# Exploring an antibody interface with 1,5-anhydro-D-fructose reductase

The target is 1,5-anhydro-D-fructose reductase from Enterobacteriaceae, possibly a single domain of it: MIRFAVVGTNWITRQFVDAAHETGKYKLTAIYSRSLEQAQAFANDYPVEHLFTSLDDLAQSDAVDAVYIASPNSLHFPQTHLFLTHKKHVICEKPLASNIREAEAAIAAAKENQVVLFEAFKTASLPNFQLLQQSLSKNWPPA

The starting binder is an antibody Fv: VH: QVQLQESGPGLVKPSQTLSLTCSFSGFSLSTEGRAVGWIRQPSGKGLEWLAYIDSEDETVYNPSLKSRLTISKDTSKNQVSLKITSVTAADTAVYFCARLFSGRVVYWGQGTLVTVSS VL: DIQMTQSTSSLSASVGDRVTITCRASQRISNKLAWYQQKPGKAVKLLIYYASLLVSGVPSRFSGSGSGTDYTLTISSLQQEDFATYFCQQFESDPLTFGQGTKLEIK

Modelled complex:
């Protein structure tokens, strides 16, 4: 069971969480928002153990294996890089980065930290979850 | 805090129309995936789904009761209402307001008893 | 319409027992199954959704399992506060439907 957090509490995040839960292999355990009120509002539909208002606290948390990012586009790369360097798997909504240097830095960080980086298009598709599951299974070292 | 409060007549005579109102707070029904609806439970019996209405005004009715049911919402008042026409003793039950997300009931009201009797 | 069947209407058990409650769908429901707890005088409570996902604040002694048409709710070590009626509900397709309920009583 892969434990994941969400960064971004919009409609596409809700679709991702529902699709992930439908597979039976992923569990939402944490919600991040800049405001506690927004995190709590999302938790009203998706009750979880952990709410975060600090990205650094989420990145350091042992309650989370992976992070789904559907924040504003300009935040995708800095947030992705943060979580990769804290050894979290990252699923980021397209676009991952605004230029080639950012994309290469994200790929390098994922490789260096031995975690999966996955760029998602509209996350409700079961084939996307099958690819994600394969990547996580192949690259997941024993605890 | 999400809150759901049912209000209704308590007692209704046979053949009349039963009207129920759910006043809710702590969430917006404009969020996709959310719905508000009604479930009833006759004394000592199971739960029976009646109707719900979603953020896009789409309504879903229990097919066995559909001809007698009307659900509506007033988003300006945060209210959802249910009408059941031509009531009989079989409509005596506790009626629950329910807040759904993607088909599952995340919050239940306390319920209100409605008795159909002469 | 998808019919939900809880073949056991009443179950007697003692504190500390392991209890299993079953639920069967008339067709496949892709893990879109919820479990609810109803106690007299209290609001009905969502325990589990997507067959196995425990709602935050629900004790870890509760678990759900199953797939396809056959689903179970398990209480690993029954506590005094767990005596209640338990309902399953499918949310695969409209109309939404409930099982008949299983009342868990003190032996």
């Amino acid at each position: 069971m892969i434990r994941f957090a969400v960064v971004g509490t919009n409609w596409i995040t809700r679709q991702f969480v529902d699709a992930a839960h439908e597979t039976g292999k992923y569990k939402l355990t944490a919600i991040y928002s800049r405001s506690l009120e927004q995190a709590q509002a999302f938790a009203n539909d998706y009750p979880v153990e952990h709410l975060f208002t600090s990205l650094d606290d989420l990145a350091q948390s042992d309650a989370v294996d992976a992070v789904y990012i559907a924040s504003p586009n300009s935040l995708h790369f800095p947030q992705t890089h943060l979580f990769l360097t804290h050894k979290k798997h990252v699923i980021c909504e397209k676009p991952l980065a605004s230029n080639i240097r950012e994309a290469e830095a994200a790929i390098a960080a994922a490789k260096e930290n031995q975690v999966v980086l996955f760029e998602a298009f509209k996350t409700a598709s079961l084939p996307n979850f099958q690819l994600l599951q394969q990547s996580l299974s192949k690259n997941w070292p024993p605890a | 805090q999400v809150q759901l409060q049912e209000s209704g007549p308590g007692l209704v005579k046979p053949s009349q129309t039963l009207s129920l109102t759910c006043s809710f707070s702590g969430f917006s029904l404009s969020t996709e995936g959310r719905a508000v609806g009604w479930i009833r439970q006759p004394s000592g019996k199971g739960l029976e789904w009646l109707a719900y209405i979603d953020s896009e005004d789409e309504t879903v009715y229990n097919p066995s009761l559909k001809s007698r049911l009307t659900i509506s919402k007033d988003t300006s008042k945060n209210q959802v209402s249910l009408k059941i026409t031509s009531v009989t003793a079989a409509d005596t039950a506790v009626y629950f307001c329910a807040r759904l997300f993607s088909g599952r009931v995340v919050y239940w009201g306390q319920g209100t008893l409605v008795t159909v009797s002469s | 319409d998808i019919q939900m069947t809880q073949s056991t209407s009443s179950l007697s058990a003692s504190v500390g027992d392991r209890v299993t409650i079953t639920c069967r769908a008339s067709q496949r429901i892709s893990n879109k199954l919820a479990w609810y707890q109803q106690k007299p005088g209290k609001a009905v409570k969502l325990l589990i959704y997507y067959a196995s996902l425990l709602v935050s604040g629900v004790p870890s002694r509760f678990s759900g399992s199953g797939s396809g048409t056959d689903y179970t709710l398990t209480i690993s070590s029954l506590q005094q506060e767990d005596f209640a009626t338990y309902f399953c509900q499918q949310f695969e397709s409209d109309p939404l439907t409930f099982g008949q309920g299983t009342k868990l009583e003190i032996k």

The site on the target includes a helical stretch bearing R14, D18, H21 and E22, the strand residues K27 and L28, and a helix ending at N44 and D45 that leads into a loop of Y46, P47, V48 and E49. Binder residues are marked heavy or light, and each chain is numbered sequentially. All structures and binding changes here are computed predictions, not laboratory measurements.

## Heavy S102->K

Heavy S102, in CDR-H3, hydrogen-bonds to target D18. What happens with lysine there?

Predicted binding is stronger, and this mutant becomes the running best. The lysine forms a salt bridge with D18, so the gain probably comes from meeting an acidic side chain with a full positive charge.

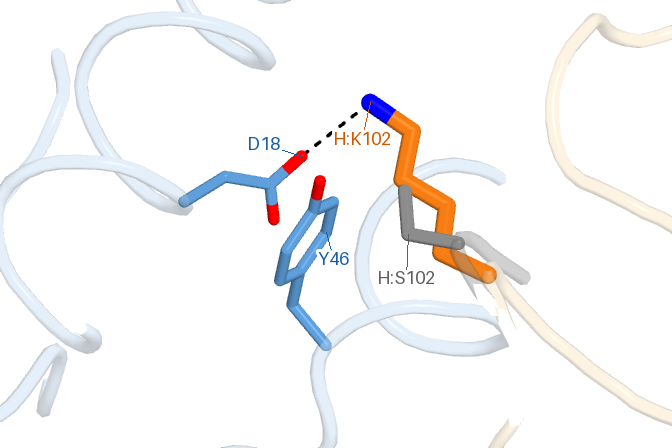
Heavy S102->K beside target D18 and Y46, with the old side chain gray, the new one orange and target residues blue. In every panel, a dashed line is a polar contact in that particular model; some don't hold up in repeat predictions, and the text doesn't count them.

## Light L53->Y

Light L53, in CDR-L2, rests against target H21 and K27. How does tyrosine compare?

The calculation disfavors it. Tyrosine keeps both contacts and hydrogen-bonds to H21, and new contacts appear elsewhere, but light K32 loses its salt bridge to target E22. The larger ring may shift the interface at that pair's expense.

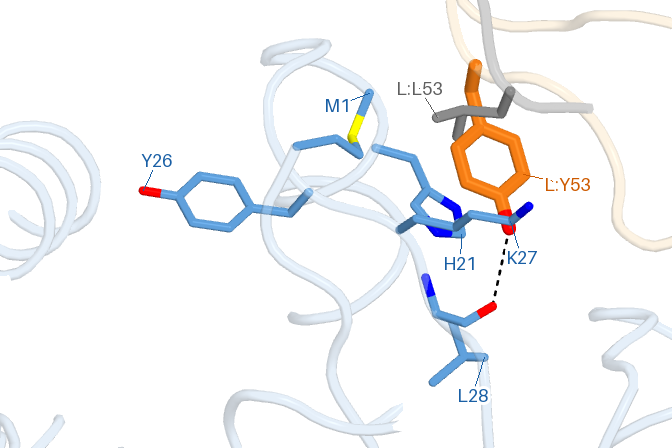
Light L53->Y with target M1, H21, Y26, K27 and L28.

## Heavy R99->Q / light Y50->R

Heavy R99 forms a salt bridge with target D45 and hydrogen-bonds to the target backbone at N44. Light Y50 lies against target H21 and E22. What follows from glutamine and arginine, respectively?

Predicted binding is much weaker, and no reliable bound arrangement emerges. Losing either the charge pair or the aromatic surface could be responsible, but this mutant cannot separate them.

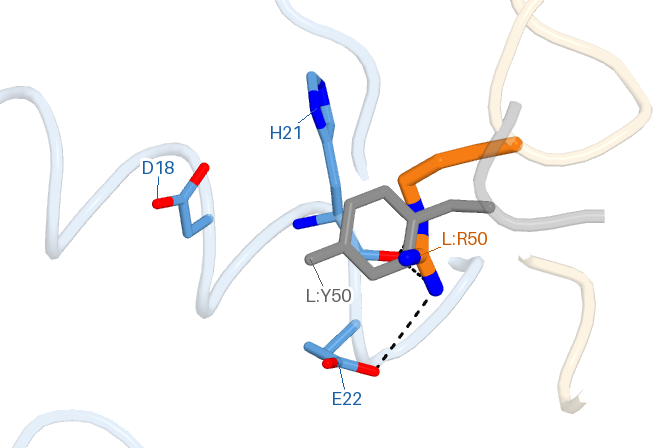
Light Y50->R with target D18, H21 and E22.

## Heavy F101->S / heavy K102->G

In CDR-H3, heavy F101 packs against target D45 and Y46, while heavy K102 pairs with target D18. How do serine and glycine fare?

Together they are strongly disfavored by the calculation, which cannot place the binder with confidence. Removing a ring and a charge side by side plausibly costs the loop its grip, and glycine may also loosen it.

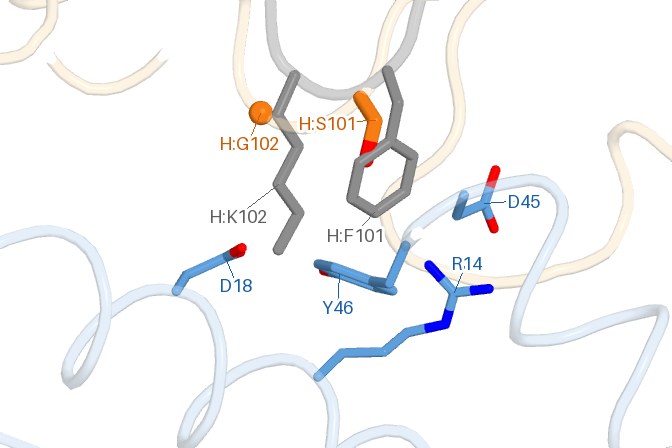
Heavy F101->S / heavy K102->G with target R14, D18, D45 and Y46.

## Heavy F101->N

What if the ring of heavy F101, lying on target D45 and Y46, gives way to asparagine?

This replacement is computed to be unfavorable. Asparagine still touches D45 and hydrogen-bonds to its backbone and to Y46. However, the packing against Y46 disappears, as does a hydrogen bond from heavy G26 to target N44. Polar contacts apparently do not repay the loss of a broad nonpolar face.

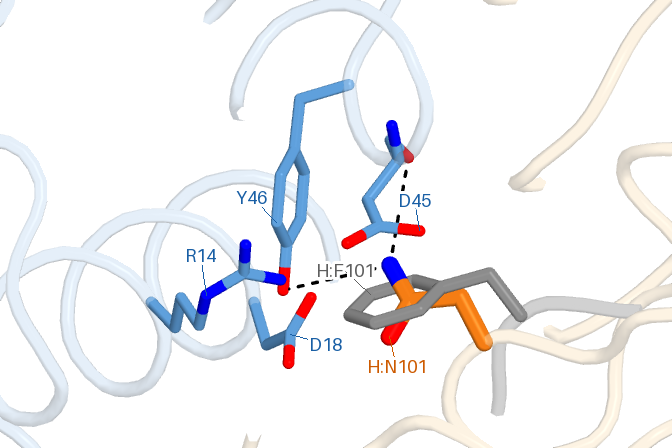
Heavy F101->N with target R14, D18, D45 and Y46.

## Heavy G26->T / light S30->K

Heavy G26, in CDR-H1, hydrogen-bonds through its backbone to target N44. Light S30, in CDR-L1, has no consistent partner. What do threonine and lysine bring?

They weaken predicted binding and leave the binder's placement uncertain. Threonine may resist a backbone shape that glycine allows, though the lysine could equally be at fault.

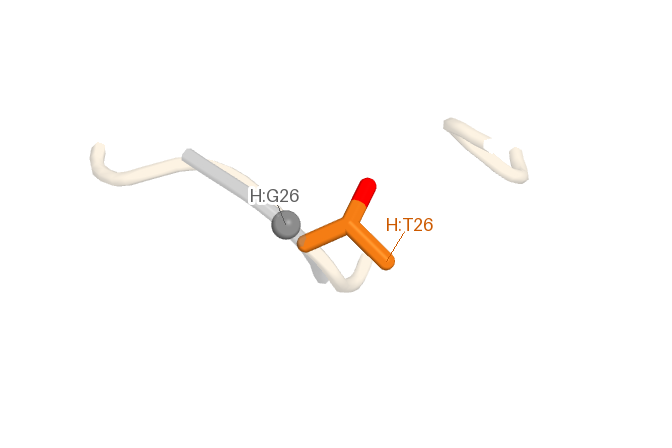
Heavy G26->T, with no target residue near enough to draw.

## Heavy F101->S

Suppose serine replaces heavy F101 against target D45 and Y46, with heavy K102 left in place. What is the effect?

The mutant is computed to be highly unfavorable, with no dependable placement on the target. This replacement alone is therefore enough for a large loss. Serine likely fares worse than asparagine because it fills even less of the ring's space.

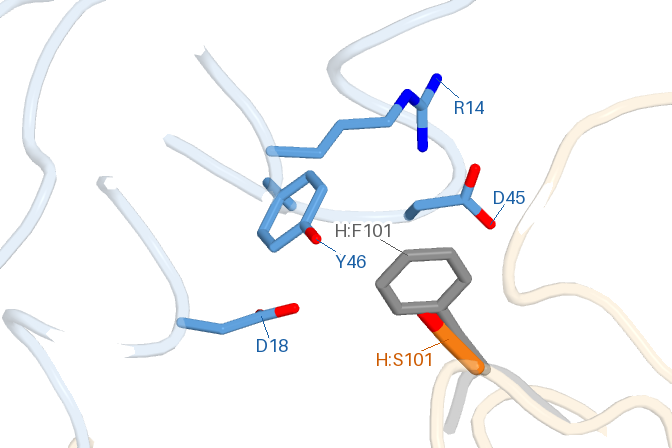
Heavy F101->S with target R14, D18, D45 and Y46.

## Heavy R104->K

Heavy R104, in CDR-H3, only grazes target D45 and Y46. Does lysine change anything?

Predicted binding is essentially unchanged, and the running best keeps arginine. Lysine makes no lasting contact, suggesting that those glancing touches contribute little.

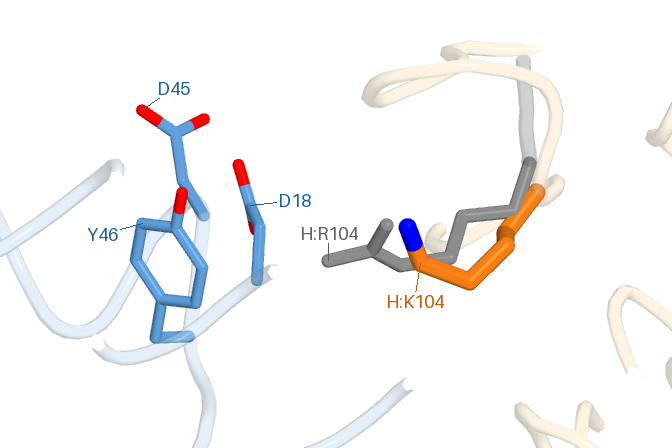
Heavy R104->K with target D18, D45 and Y46.

## Heavy V106->L

Heavy V106, also in CDR-H3, just reaches target N44 and P47. How does leucine do?

It is favored by the calculation and joins heavy K102 in the running best. Leucine packs against target D45, and heavy Y107 gains a hydrogen bond to the target backbone at N44. The longer side chain probably fills space that valine leaves open.

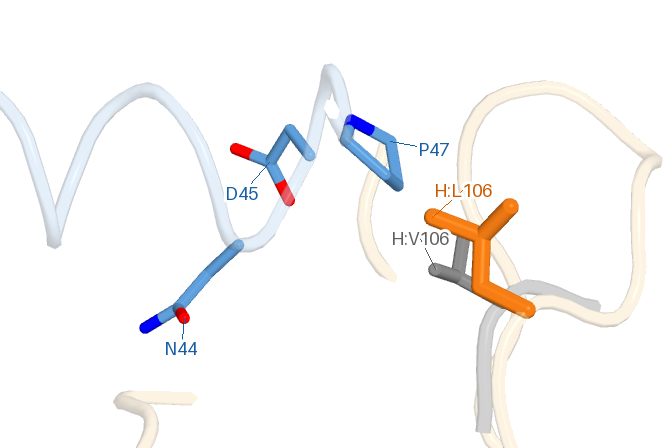
Heavy V106->L with target N44, D45 and P47.

## Heavy F27->Y

Heavy F27, in CDR-H1, makes no persistent contact with the target. What does adding a hydroxyl do?

Predicted binding is weaker. Tyrosine also stays clear of the target, while heavy Y107 loses its hydrogen bond to target N44. The effect may be indirect, as contacts at the replaced position do not explain it.

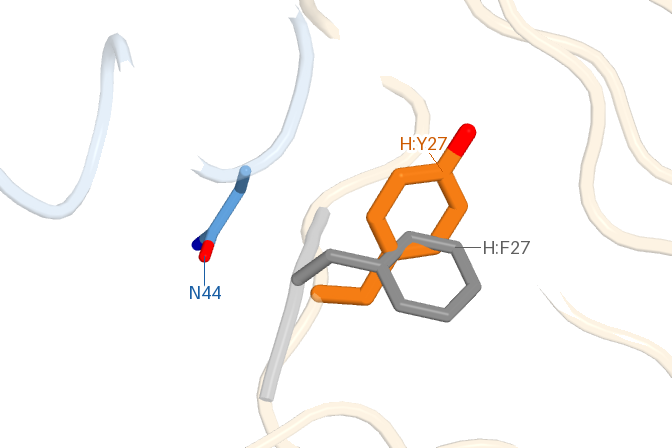
Heavy F27->Y with target N44.

## Light L53->V / light V55->A

In CDR-L2, light L53 now touches target M1 and H21, and light V55 has no regular partner. What comes of shrinking both?

The pair is computed to be favorable, and both replacements enter the running best. Light V53 sits against target H21 and K27, and light A55 brushes target P47 and V48. Heavy R99, heavy L106 and light K32 add contacts with target N44, P47 and E22, respectively, while others lapse, including the heavy Y107 hydrogen bond. Smaller side chains may let the binder settle differently, but neither replacement can take sole credit.

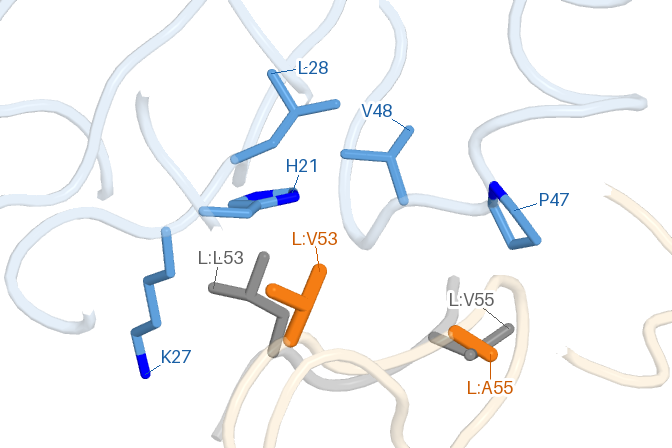
Light L53->V / light V55->A with target H21, K27, P47 and V48, the old binder overlaid on the new pose.

## Light S30->R / light S56->I

Light S30 now skims target E22, and light S56 hydrogen-bonds to the target backbone at V48. How do arginine and isoleucine compare?

The calculation disfavors this mutant. Arginine still only skims E22, while isoleucine trades the hydrogen bond for packing on target P47, V48 and E49. Light K32 also lets go of E22. The lost polar interactions may outweigh the added contacts.

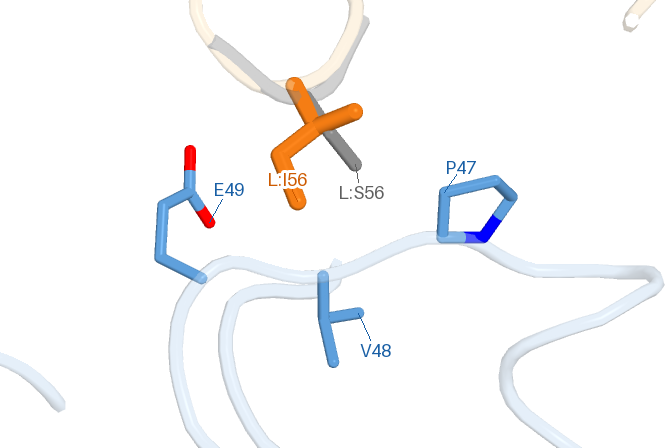
Light S56->I with target P47, V48 and E49, the old binder overlaid on the new pose.

## Heavy F101->S / light A55->V

Heavy F101 covers target D45 and Y46, and light A55 lightly touches target P47 and V48. What if the first becomes serine and the second returns to valine?

Predicted binding is far weaker. Valine packs against P47, but serine keeps only a faint contact with D45. The missing ring is the likely main cause, since that replacement alone is strongly disfavored in an earlier mutant.

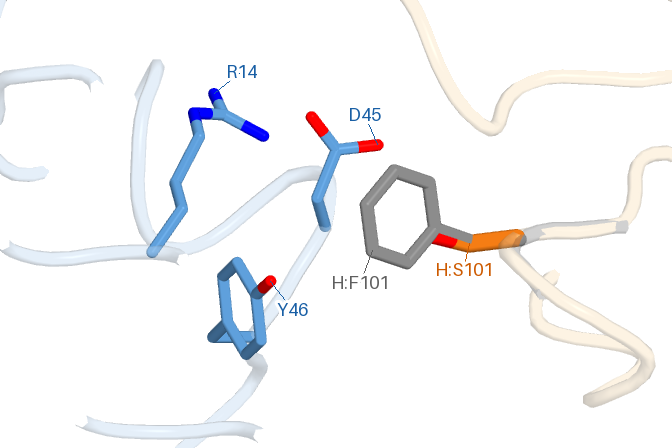
Heavy F101->S with target R14, D45 and Y46.

## Light Y49->P

Light Y49, a framework residue, lies on target Y46 and P47 and hydrogen-bonds to the P47 backbone. How does proline fare?

It is computed to be unfavorable. Proline retains only the packing on P47, and light K32 separates from target E22, although heavy Y107 gains contacts with target N44. Tyrosine's reach and hydroxyl probably suit this loop, and proline may also strain the binder's backbone.

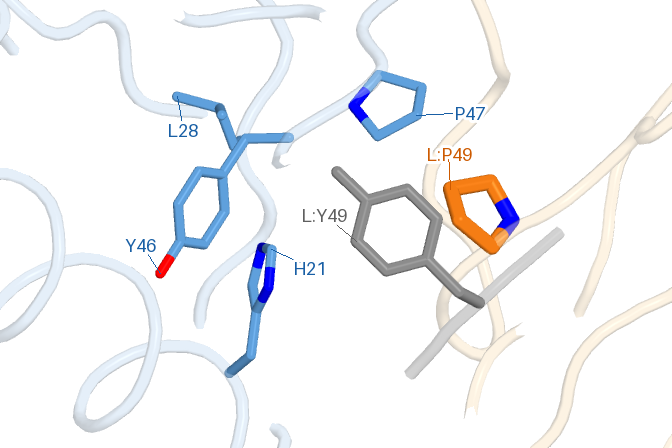
Light Y49->P with target H21, L28, Y46 and P47.

## Light A55->V / light E92->K

Light A55 grazes target P47 and V48, while light E92, in CDR-L3, has no stable target contact. What results from valine and lysine?

This combination is disfavored by the calculation. Valine meets P47, and lysine finds no partner. Despite gains elsewhere, heavy L106 leaves P47 and light K32 leaves target E22. Valine may crowd the leucine out, but an effect of the charge reversal cannot be excluded.

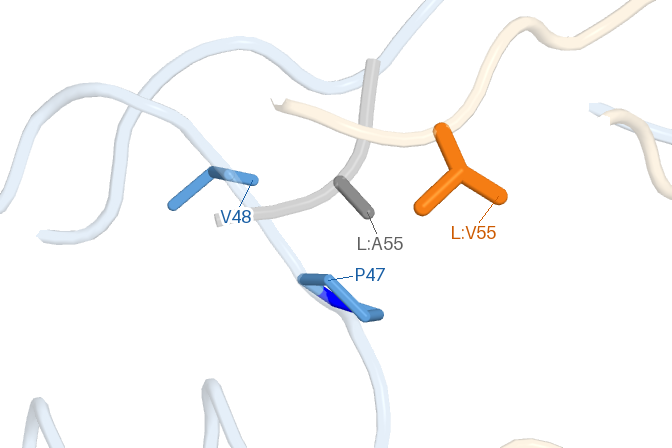
Light A55->V with target P47 and V48.

## Light K32->Y

Light K32, in CDR-L1, packs against target E22 and forms a salt bridge with it. What happens with tyrosine?

Predicted binding weakens. Tyrosine still touches E22 and hydrogen-bonds to it, which suggests that the positive charge itself matters here.

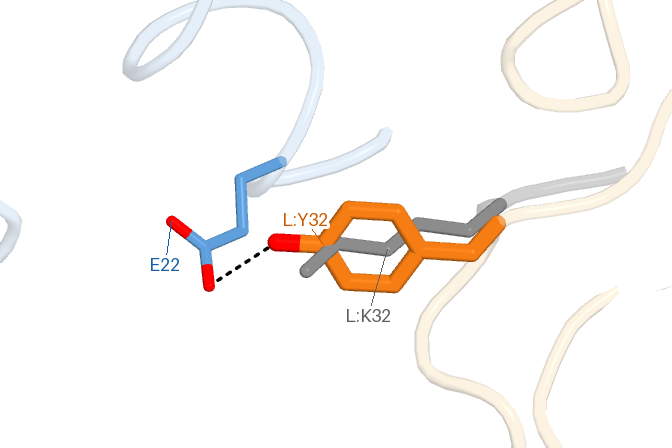
Light K32->Y with target E22.

## The resulting design and its lessons

The overall best carries heavy S102->K / heavy V106->L / light L53->V / light V55->A, and its predicted binding is much stronger than the starting binder's, with a confidently modelled interface.

Its sequence is: VH: QVQLQESGPGLVKPSQTLSLTCSFSGFSLSTEGRAVGWIRQPSGKGLEWLAYIDSEDETVYNPSLKSRLTISKDTSKNQVSLKITSVTAADTAVYFCARLFKGRVLYWGQGTLVTVSS VL: DIQMTQSTSSLSASVGDRVTITCRASQRISNKLAWYQQKPGKAVKLLIYYASVLASGVPSRFSGSGSGTDYTLTISSLQQEDFATYFCQQFESDPLTFGQGTKLEIK

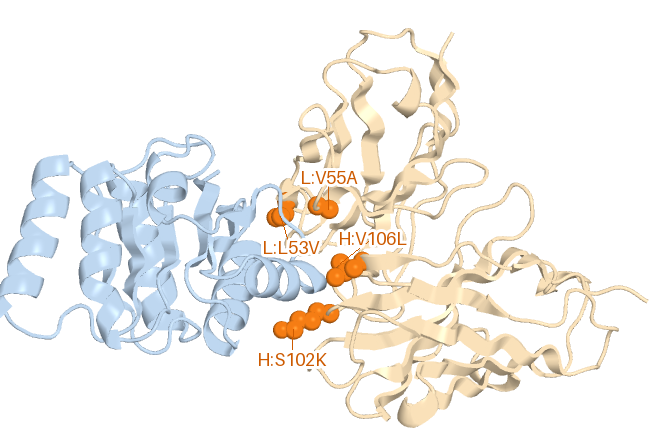
The whole final complex, with the target pale blue, the binder pale orange and side chains that differ from the start as orange spheres.

The predictions favor positive charges facing the target's acidic residues: heavy K102 at D18, light K32 at E22, and heavy R34 and R99 at D45. Single replacements support the lysines, whereas the case for the arginines rests mainly on modelled contacts.

They also favor aromatic side chains at heavy 101 and light 49, against the target stretch from D45 to P47, with leucine at heavy 106 alongside. In CDR-L2, the preferred design combines compact light V53 and A55, keeps light Y50 against target H21 and E22, and retains the hydrogen bond from light S56 to target V48.

The calculations argue against small polar residues at heavy 101, proline at light 49, and tyrosine at light 53 or heavy 27. Extra contacts are no guarantee of stronger predicted binding: every mutant seen to break the salt bridge from light K32 to target E22 is disfavored, whatever it gains elsewhere.